# Nanobody variants against a bacterial DUF1127 domain-containing protein

The target, a bacterial DUF1127 domain-containing protein: MHIDVLDFAPAATRPAGAFARLRAAVARRVAERREYNRVYSELLKLDRREMDELGIGPADFDAIARGTYRR

The starting binder, a 119-residue nanobody: EVQLVESGGGLVQPGRSLTLSCAASGFTGPPIMTGWYRQAPGKQRELVAAILAGQTFYADSVKGRFTISRDNAKNSIYLQMNSLRPEDTALYYCARRQAISPDSYYTYWGQGTQVTVSS

Modelled complex:
Amino acid sequence: MHIDVLDFAPAATRPAGAFARLRAAVARRVAERREYNRVYSELLKLDRREMDELGIGPADFDAIARGTYRR
Amino acid sequence: EVQLVESGGGLVQPGRSLTLSCAASGFTGPPIMTGWYRQAPGKQRELVAAILAGQTFYADSVKGRFTISRDNAKNSIYLQMNSLRPEDTALYYCARRQAISPDSYYTYWGQGTQVTVSS
């Protein structure tokens, strides 16, 4: 198997829209990280009664903050 | 001033449907959690349905019959209650858990709307 530099395009030939697409992708990642941190920090503020009412525990917080939690 | 106003309760026959509404006003920023609780006479208040982090949670007794939804443009949540049973009779409260600072939060409650399911 051969993985080589032939798979790379020279930077000078990239379309102008590639930089816009990269900036958008980075902005999306930053927004996702901020939302994850916001949700997780709010979950840490729940007391035991509130967690019991929701049927969740600390082990569920990561999945909830990622938006992948299933009950 | 912050406010939660419930509406849509009433007297209905078993098997019928009702939709509850809760309009929120005066709050800054999104809630941590918002949803519906109910309390029957002589019983503790219990969670019925909630929205937390864009995900929905339901008490086992209402799964498949009740649906919570949110309309951000109207700053409102709803509870669609289908196949109502006499045991669903209760005072239904809208609740909203709101951060007021990085380290503190409060749960706000509406005054409640009565749902009575009876022949």
């Amino acid at each position: 198997m051969h993985i080589d530099v032939l798979d790379f395009a020279p930077a000078a030939t990239r379309p102008a829209g590639a930089f816009a697409r990269l900036r958008a992708a980075v902005a999306r990642r930053v927004a996702e990280r901020r939302e994850y941190n916001r949700v997780y920090s709010e979950l840490l503020k729940l007391d035991r009664r509130e967690m019991d009412e929701l049927g969740i525990g600390p082990a569920d917080f990561d999945a909830i903050a990622r938006g992948t939690y299933r009950r | 001033e912050v406010q939660l106003v419930e509406s849509g309760g009433g007297l209905v026959q078993p098997g019928r449907s009702l939709t509850l509404s809760c309009a929120a006003s005066g709050f800054t920023g999104p809630p941590i959690m918002t949803g519906w609780y109910r309390q029957a006479p002589g019983k503790q208040r219990e969670l019925v349905a909630a929205i937390l982090a864009g995900q929905t949670f339901y008490a086992d007794s209402v799964k498949g019959r009740f649906t919570i939804s949110r309309d951000n443009a109207k700053n409102s949540i709803y509870l669609q209650m289908n196949s109502l049973r006499p045991e669903d009779t209760a005072l239904y409260y809208c609740a909203r858990r709101q951060a007021i600072s990085p380290d503190s939060y409060y749960t706000y409650w509406g005054q409640g709307t009565q749902v009575t399911v009876s022949s």

The site spans helices and loops, mixing the target's hydrophobic V39, L43, L54 and I64 with its charged E42, K45, E50 and E53. The binder reaches it with all three CDR loops and framework residues such as Y37 and L47. Numbering is sequential along each chain, not an antibody scheme.

All structures and binding outcomes here are computed, not measured. Each design changes the binder and is compared with its parent, the best design so far.

## A50->K and L52->I

Are these changes predicted to strengthen or weaken binding? To weaken it, so the parent stays.

In the parent's CDR2, A50 grazes target L54 and L52 rests against target L43. The variant cannot be placed reliably, so there are no new contacts to compare. A long, charged lysine may fit poorly beside a leucine, but either change could be responsible.

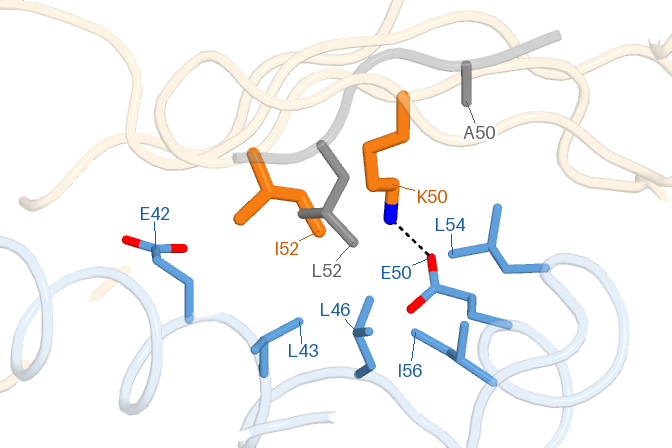
A50->K and L52->I with target L43, L46 and L54, showing old side chains in gray, new ones in orange and target residues in blue. In every panel, a dashed line is a polar contact in that particular model; the text counts only contacts that most of the models share.

## Q55->L and F57->M

Would you regret ordering this pair? Probably; predicted binding gets worse, and neither change is kept.

In CDR2, the parent's Q55 hydrogen-bonds to the backbone of target I64, while F57 lies against target L54 and Y69. Leucine cannot make that bond and methionine lacks the ring, but the variant's placement is too uncertain to show what matters.

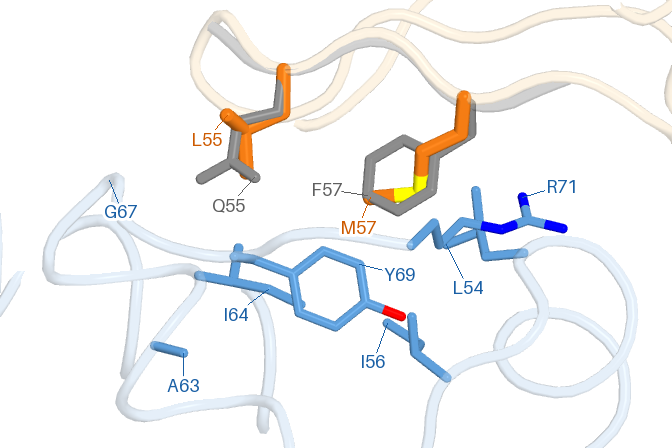
Q55->L and F57->M laid onto the parent's pose, with target L54, I64 and Y69.

## M33->L and Q55->Y

Are these changes a help, a hindrance or neither? A predicted help, and this design becomes the parent.

In CDR1, L33 keeps methionine's contact with target L54. Binder Y55 trades glutamine's backbone bond for packing against target I64, G67 and Y69, plus hydrogen bonds to the backbone of G67, T68 and Y69. Elsewhere, binder F57 gains target I56, while binder L47 loses target L54. The ring's broader contact plausibly helps, though neither change is tested alone.

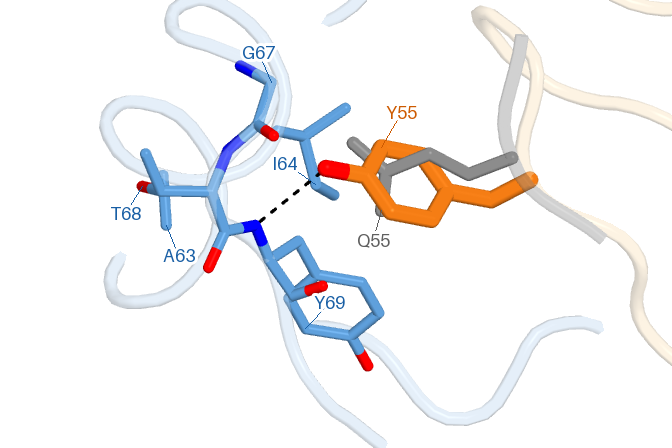
Q55->Y with target I64, G67, T68 and Y69.

## F57->Y

Does predicted binding survive F57->Y intact? No, it weakens, and F57 stays.

The phenylalanine sits against target L54, I56, Y69 and R71. Tyrosine keeps only L54 of these, instead meeting target E53 and hydrogen-bonding to its backbone. Binder Y55 also shifts from target I64 and G67 toward L54 and I56. Satisfying the added hydroxyl seems to pull both rings out of place.

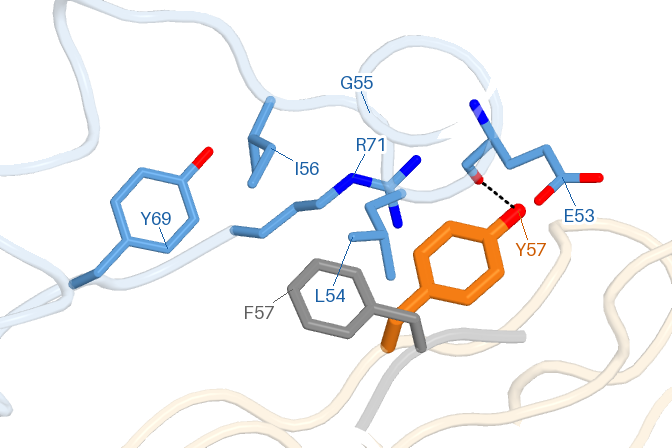
F57->Y with target E53, L54, I56 and Y69.

## D103->Y

Does D103->Y do anything to predicted binding? Not really, and it is not carried forward.

In CDR3, D103 has no lasting contact, and tyrosine only brushes target K45. Binder R97 gains contact with that lysine, while binder A53 loses target V39. Position 103 probably lies too far out for a ring to matter.

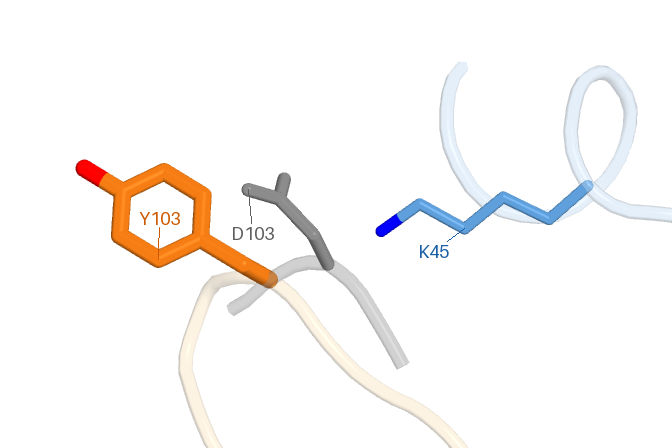
D103->Y with target K45.

## Y55->F and Y105->A

Is this pair expected to strengthen or weaken binding? To strengthen it, and both changes pass to the new parent.

Binder F55 gives up tyrosine's hydrogen bonds but still covers target I64, G67 and Y69, suggesting that the hydroxyl is dispensable. In CDR3, Y105 touches and hydrogen-bonds to target E42 and K45, whereas alanine simply rests against K45. These losses do not explain the improvement, and the credit cannot be divided.

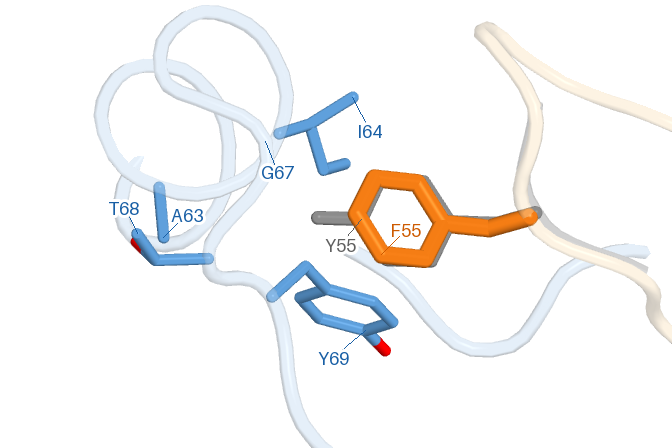
Y55->F with target I64, G67, T68 and Y69.

## R97->K

Is R97->K a change you would regret ordering? No, predicted binding improves greatly, and this design becomes the parent.

Both CDR3 residues form a salt bridge with target E50, pack against target L46 and E50, and hydrogen-bond to the backbone of target K45. Lysine also packs against K45, which gains a hydrogen bond from the backbone of binder P102. The slimmer charged tip may let CDR3 settle closer while keeping the charge pair.

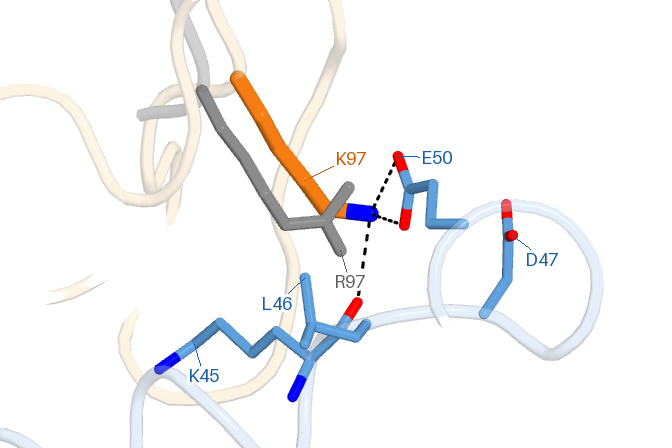
R97->K with target K45, L46 and E50.

## K97->H

What is the verdict on K97->H: help, hindrance or neither? A hindrance to modelled binding, so K97 stays.

Histidine still touches target K45, L46 and E50, but the salt bridge to E50 becomes a hydrogen bond and the bond to K45's backbone disappears. Binder I32 also swaps target K45 for V39. Shorter and mostly uncharged, histidine probably cannot match lysine's reach or attraction.

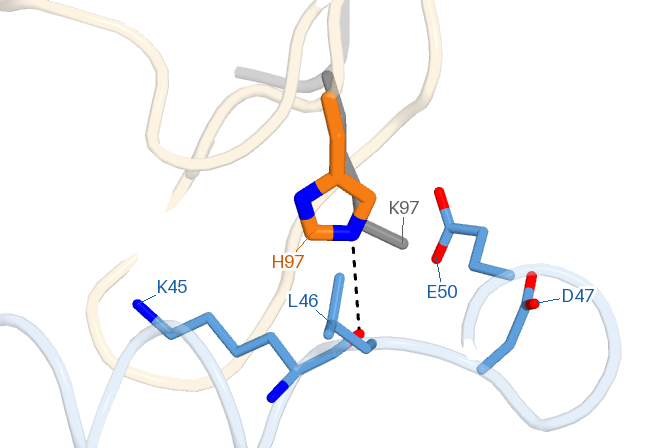
K97->H with target K45, L46 and E50.

## L33->R and A105->Y

Does computed binding come through these changes intact? No, it weakens sharply, and both are dropped.

Binder L33 nestles against target L46, E50 and L54. Arginine forms salt bridges with target E50 and E53 but loses L46. Binder Y105 touches target K45 as alanine does, yet K45 loses its packing with binder K97 and its bond to binder P102. Either a charge among leucines or a crowded CDR3 could outweigh the new salt bridges.

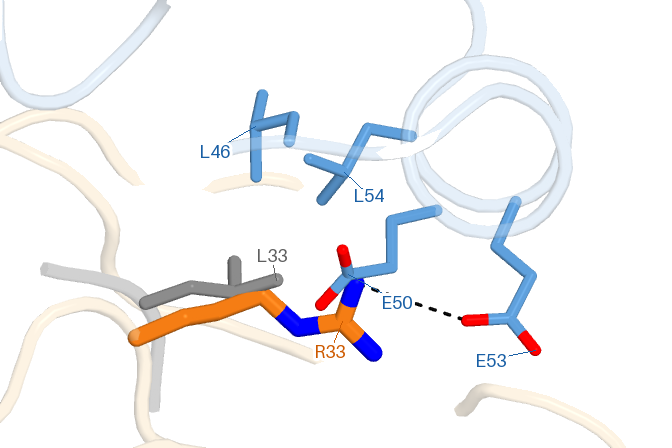
L33->R with target L46, E50, E53 and L54.

## S101->E and S104->D

Do these changes affect binding at all? Not really; the prediction is about level, and the parent stays.

Both CDR3 serines only graze target K45, as do their acidic replacements. Neither acid forms a salt bridge, perhaps because water competes well at the edge of the interface.

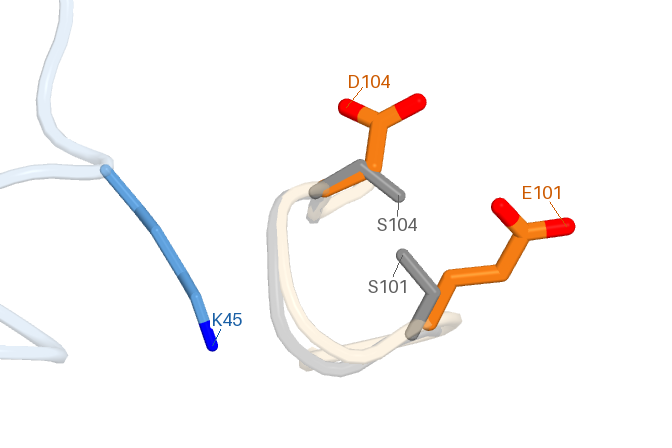
S101->E and S104->D with target K45.

## F55->L and S101->G

Is this design predicted to bind more strongly or more weakly? Neither; it is about the same, and the parent stays.

Binder L55 keeps the ring's contacts with target I64 and Y69 but loses G67. Binder G101, like serine, skims target K45, and binder P102 loses its bond there. In this pairing, a sizeable hydrophobic side chain appears sufficient at position 55.

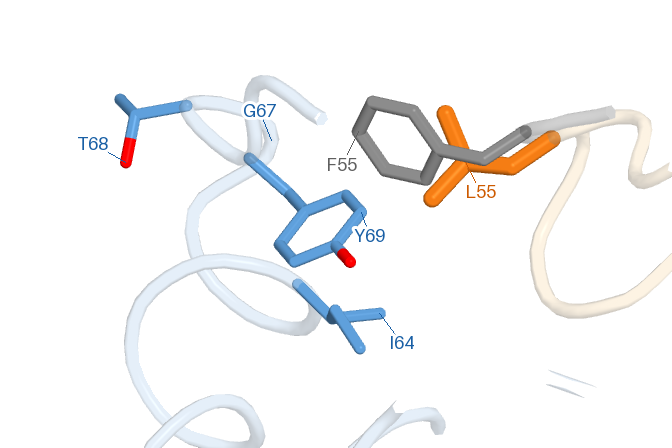
F55->L with target I64, G67 and Y69.

## A53->L

Would ordering A53->L be cause for regret? Probably; expected binding gets worse, so A53 stays.

This CDR2 alanine lightly touches target V39 and I64, whereas leucine presses against target L43. The new contact does not explain the decline, though the extra bulk may be hard to accommodate.

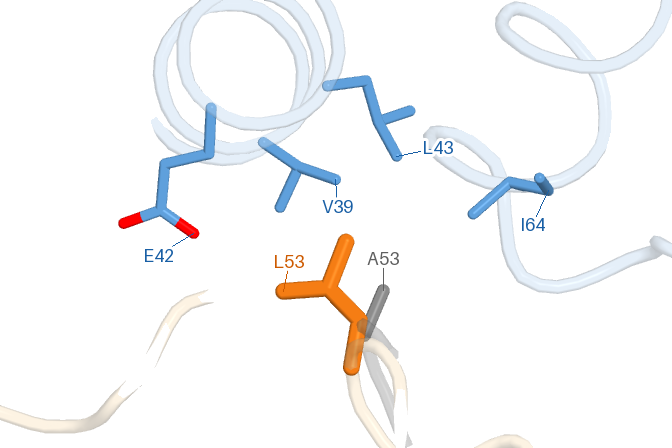
A53->L with target V39, L43 and I64.

## K97->H and S104->E

Do these changes help, hinder or do neither? They hinder predicted binding, and neither is kept.

Binder H97 retains packing against target K45, L46 and E50 but loses lysine's salt bridge and hydrogen bond. Binder position 104 hardly reaches target K45 with either side chain. Since K97->H alone also fares worse, it is the likelier cause.

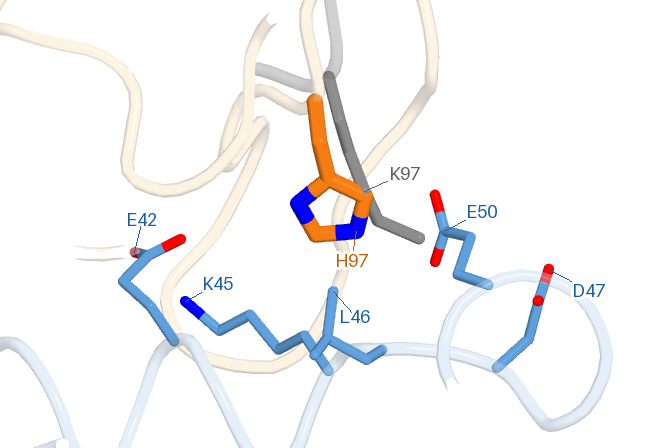
K97->H with target E42, K45, L46 and E50.

## A53->R and F57->Y

Does modelled binding survive this pair intact? No, it is far weaker, and the parent stays.

Binder R53 goes beyond alanine's light touch, packing against target V39 and forming a salt bridge with target E35. Binder Y57 again bonds to the backbone of target E53 and leaves I56, Y69 and R71, while binder L33 loses target L46. F57->Y alone is unfavorable in an earlier parent, and bulk at position 53 may add to the cost.

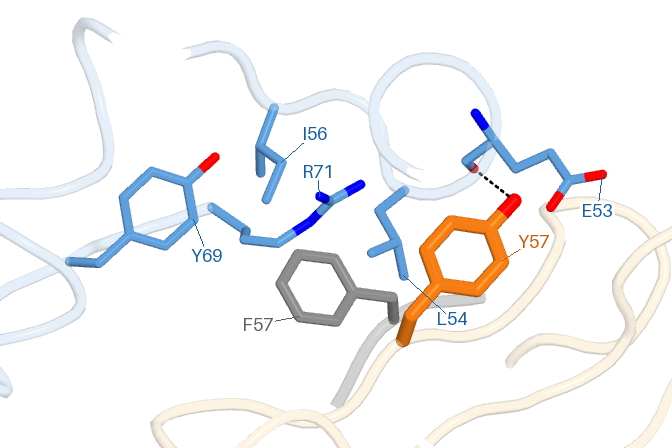
F57->Y with target E53, L54, I56, Y69 and R71.

## F55->G and A99->L

Do these changes do anything to predicted binding? Yes, they weaken it greatly, and both are dropped.

Glycine loses the ring's hold on target I64, G67 and Y69. In CDR3, L99 reaches target K45, where alanine has no stable contact, but binder P102 loses its bond to that lysine. The uncovered hydrophobic patch is a likely cause, though L99 may contribute.

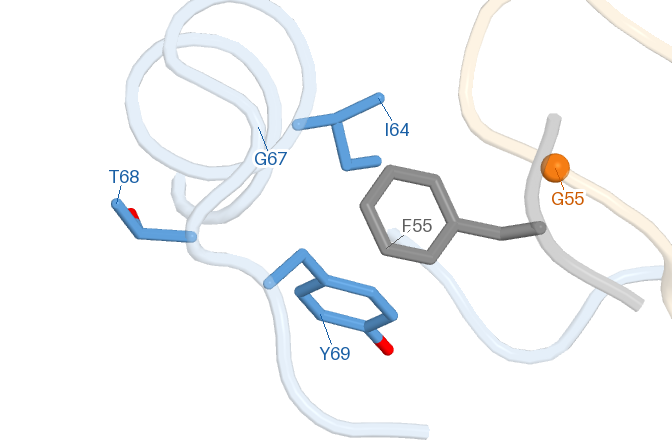
F55->G with target I64, G67 and Y69.

## F57->M

Is F57->M predicted to strengthen or weaken binding? To weaken it, so F57 stays.

Methionine keeps target L54 and R71 but loses I56 and Y69, and binder L33 loses target L46. A flexible chain apparently covers this surface less well than a flat ring, although both are hydrophobic.

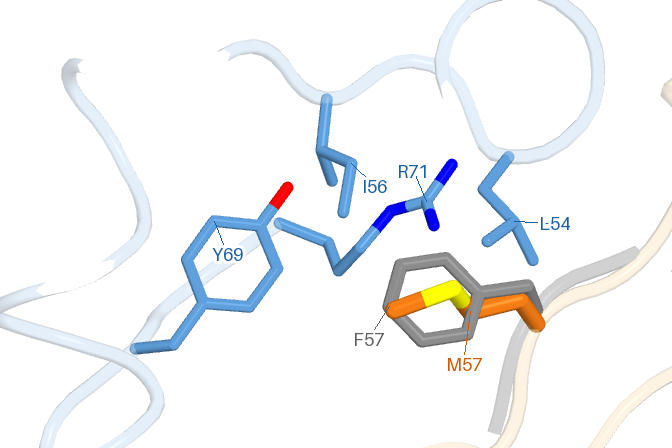
F57->M with target L54, I56, Y69 and R71.

## A53->E and F55->R

Would you regret ordering this design? Probably; computed binding gets worse, and the parent stays.

Unlike alanine, binder E53 packs against target V39 and forms a salt bridge with target R38, but it also sits near the like charges of target E35 and E42. Binder R55 bonds to the backbone of target G67 and Y69 and keeps only the ring's packing against Y69. Repulsion, lost hydrophobic contact or both could be responsible.

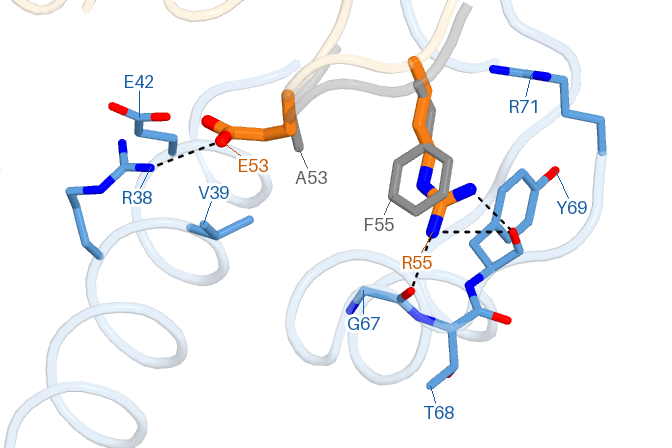
A53->E and F55->R with target R38, E42, G67 and Y69.

## M33->L, Q55->F, R97->K and Y105->A

The best design overall carries these four changes. It is predicted to bind far better than the start, with a confidently modelled interface.

Its sequence: EVQLVESGGGLVQPGRSLTLSCAASGFTGPPILTGWYRQAPGKQRELVAAILAGFTFYADSVKGRFTISRDNAKNSIYLQMNSLRPEDTALYYCARKQAISPDSAYTYWGQGTQVTVSS

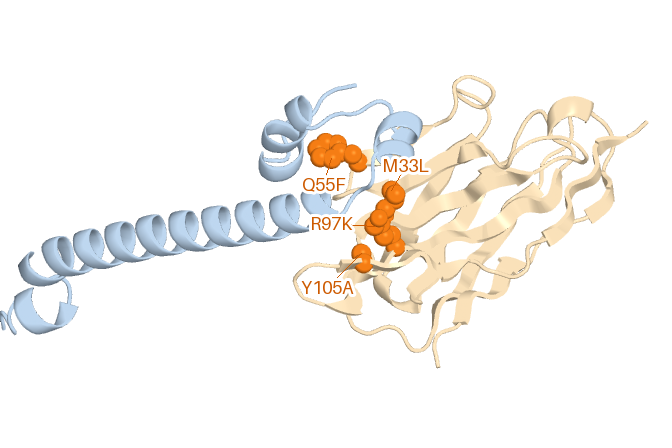
The whole complex, with the target pale blue, the binder pale orange and side chains that differ from the start as orange spheres.

## What this target wants from a binder

The predictions favor hydrophobic packing beside a well-placed positive charge. The clearest preferences are binder K97, which pairs with target E50 and outperforms arginine and histidine, and binder F57, which spans target L54, I56, Y69 and R71 and outperforms tyrosine and methionine.

Paired changes suggest phenylalanine or leucine at binder position 55 against target I64 and Y69, leucine at binder position 33 against target L46 and L54, and alanine at binder position 105. Binder I32, Y37, L47, L52 and P102 complete the interface, though none is varied alone.

The predictions argue against enlarging binder A53, stripping the side chain from position 55, or trading hydrophobic contacts for new charges. The changes tried at the binder's peripheral positions 101, 103 and 104 offer no predicted gain.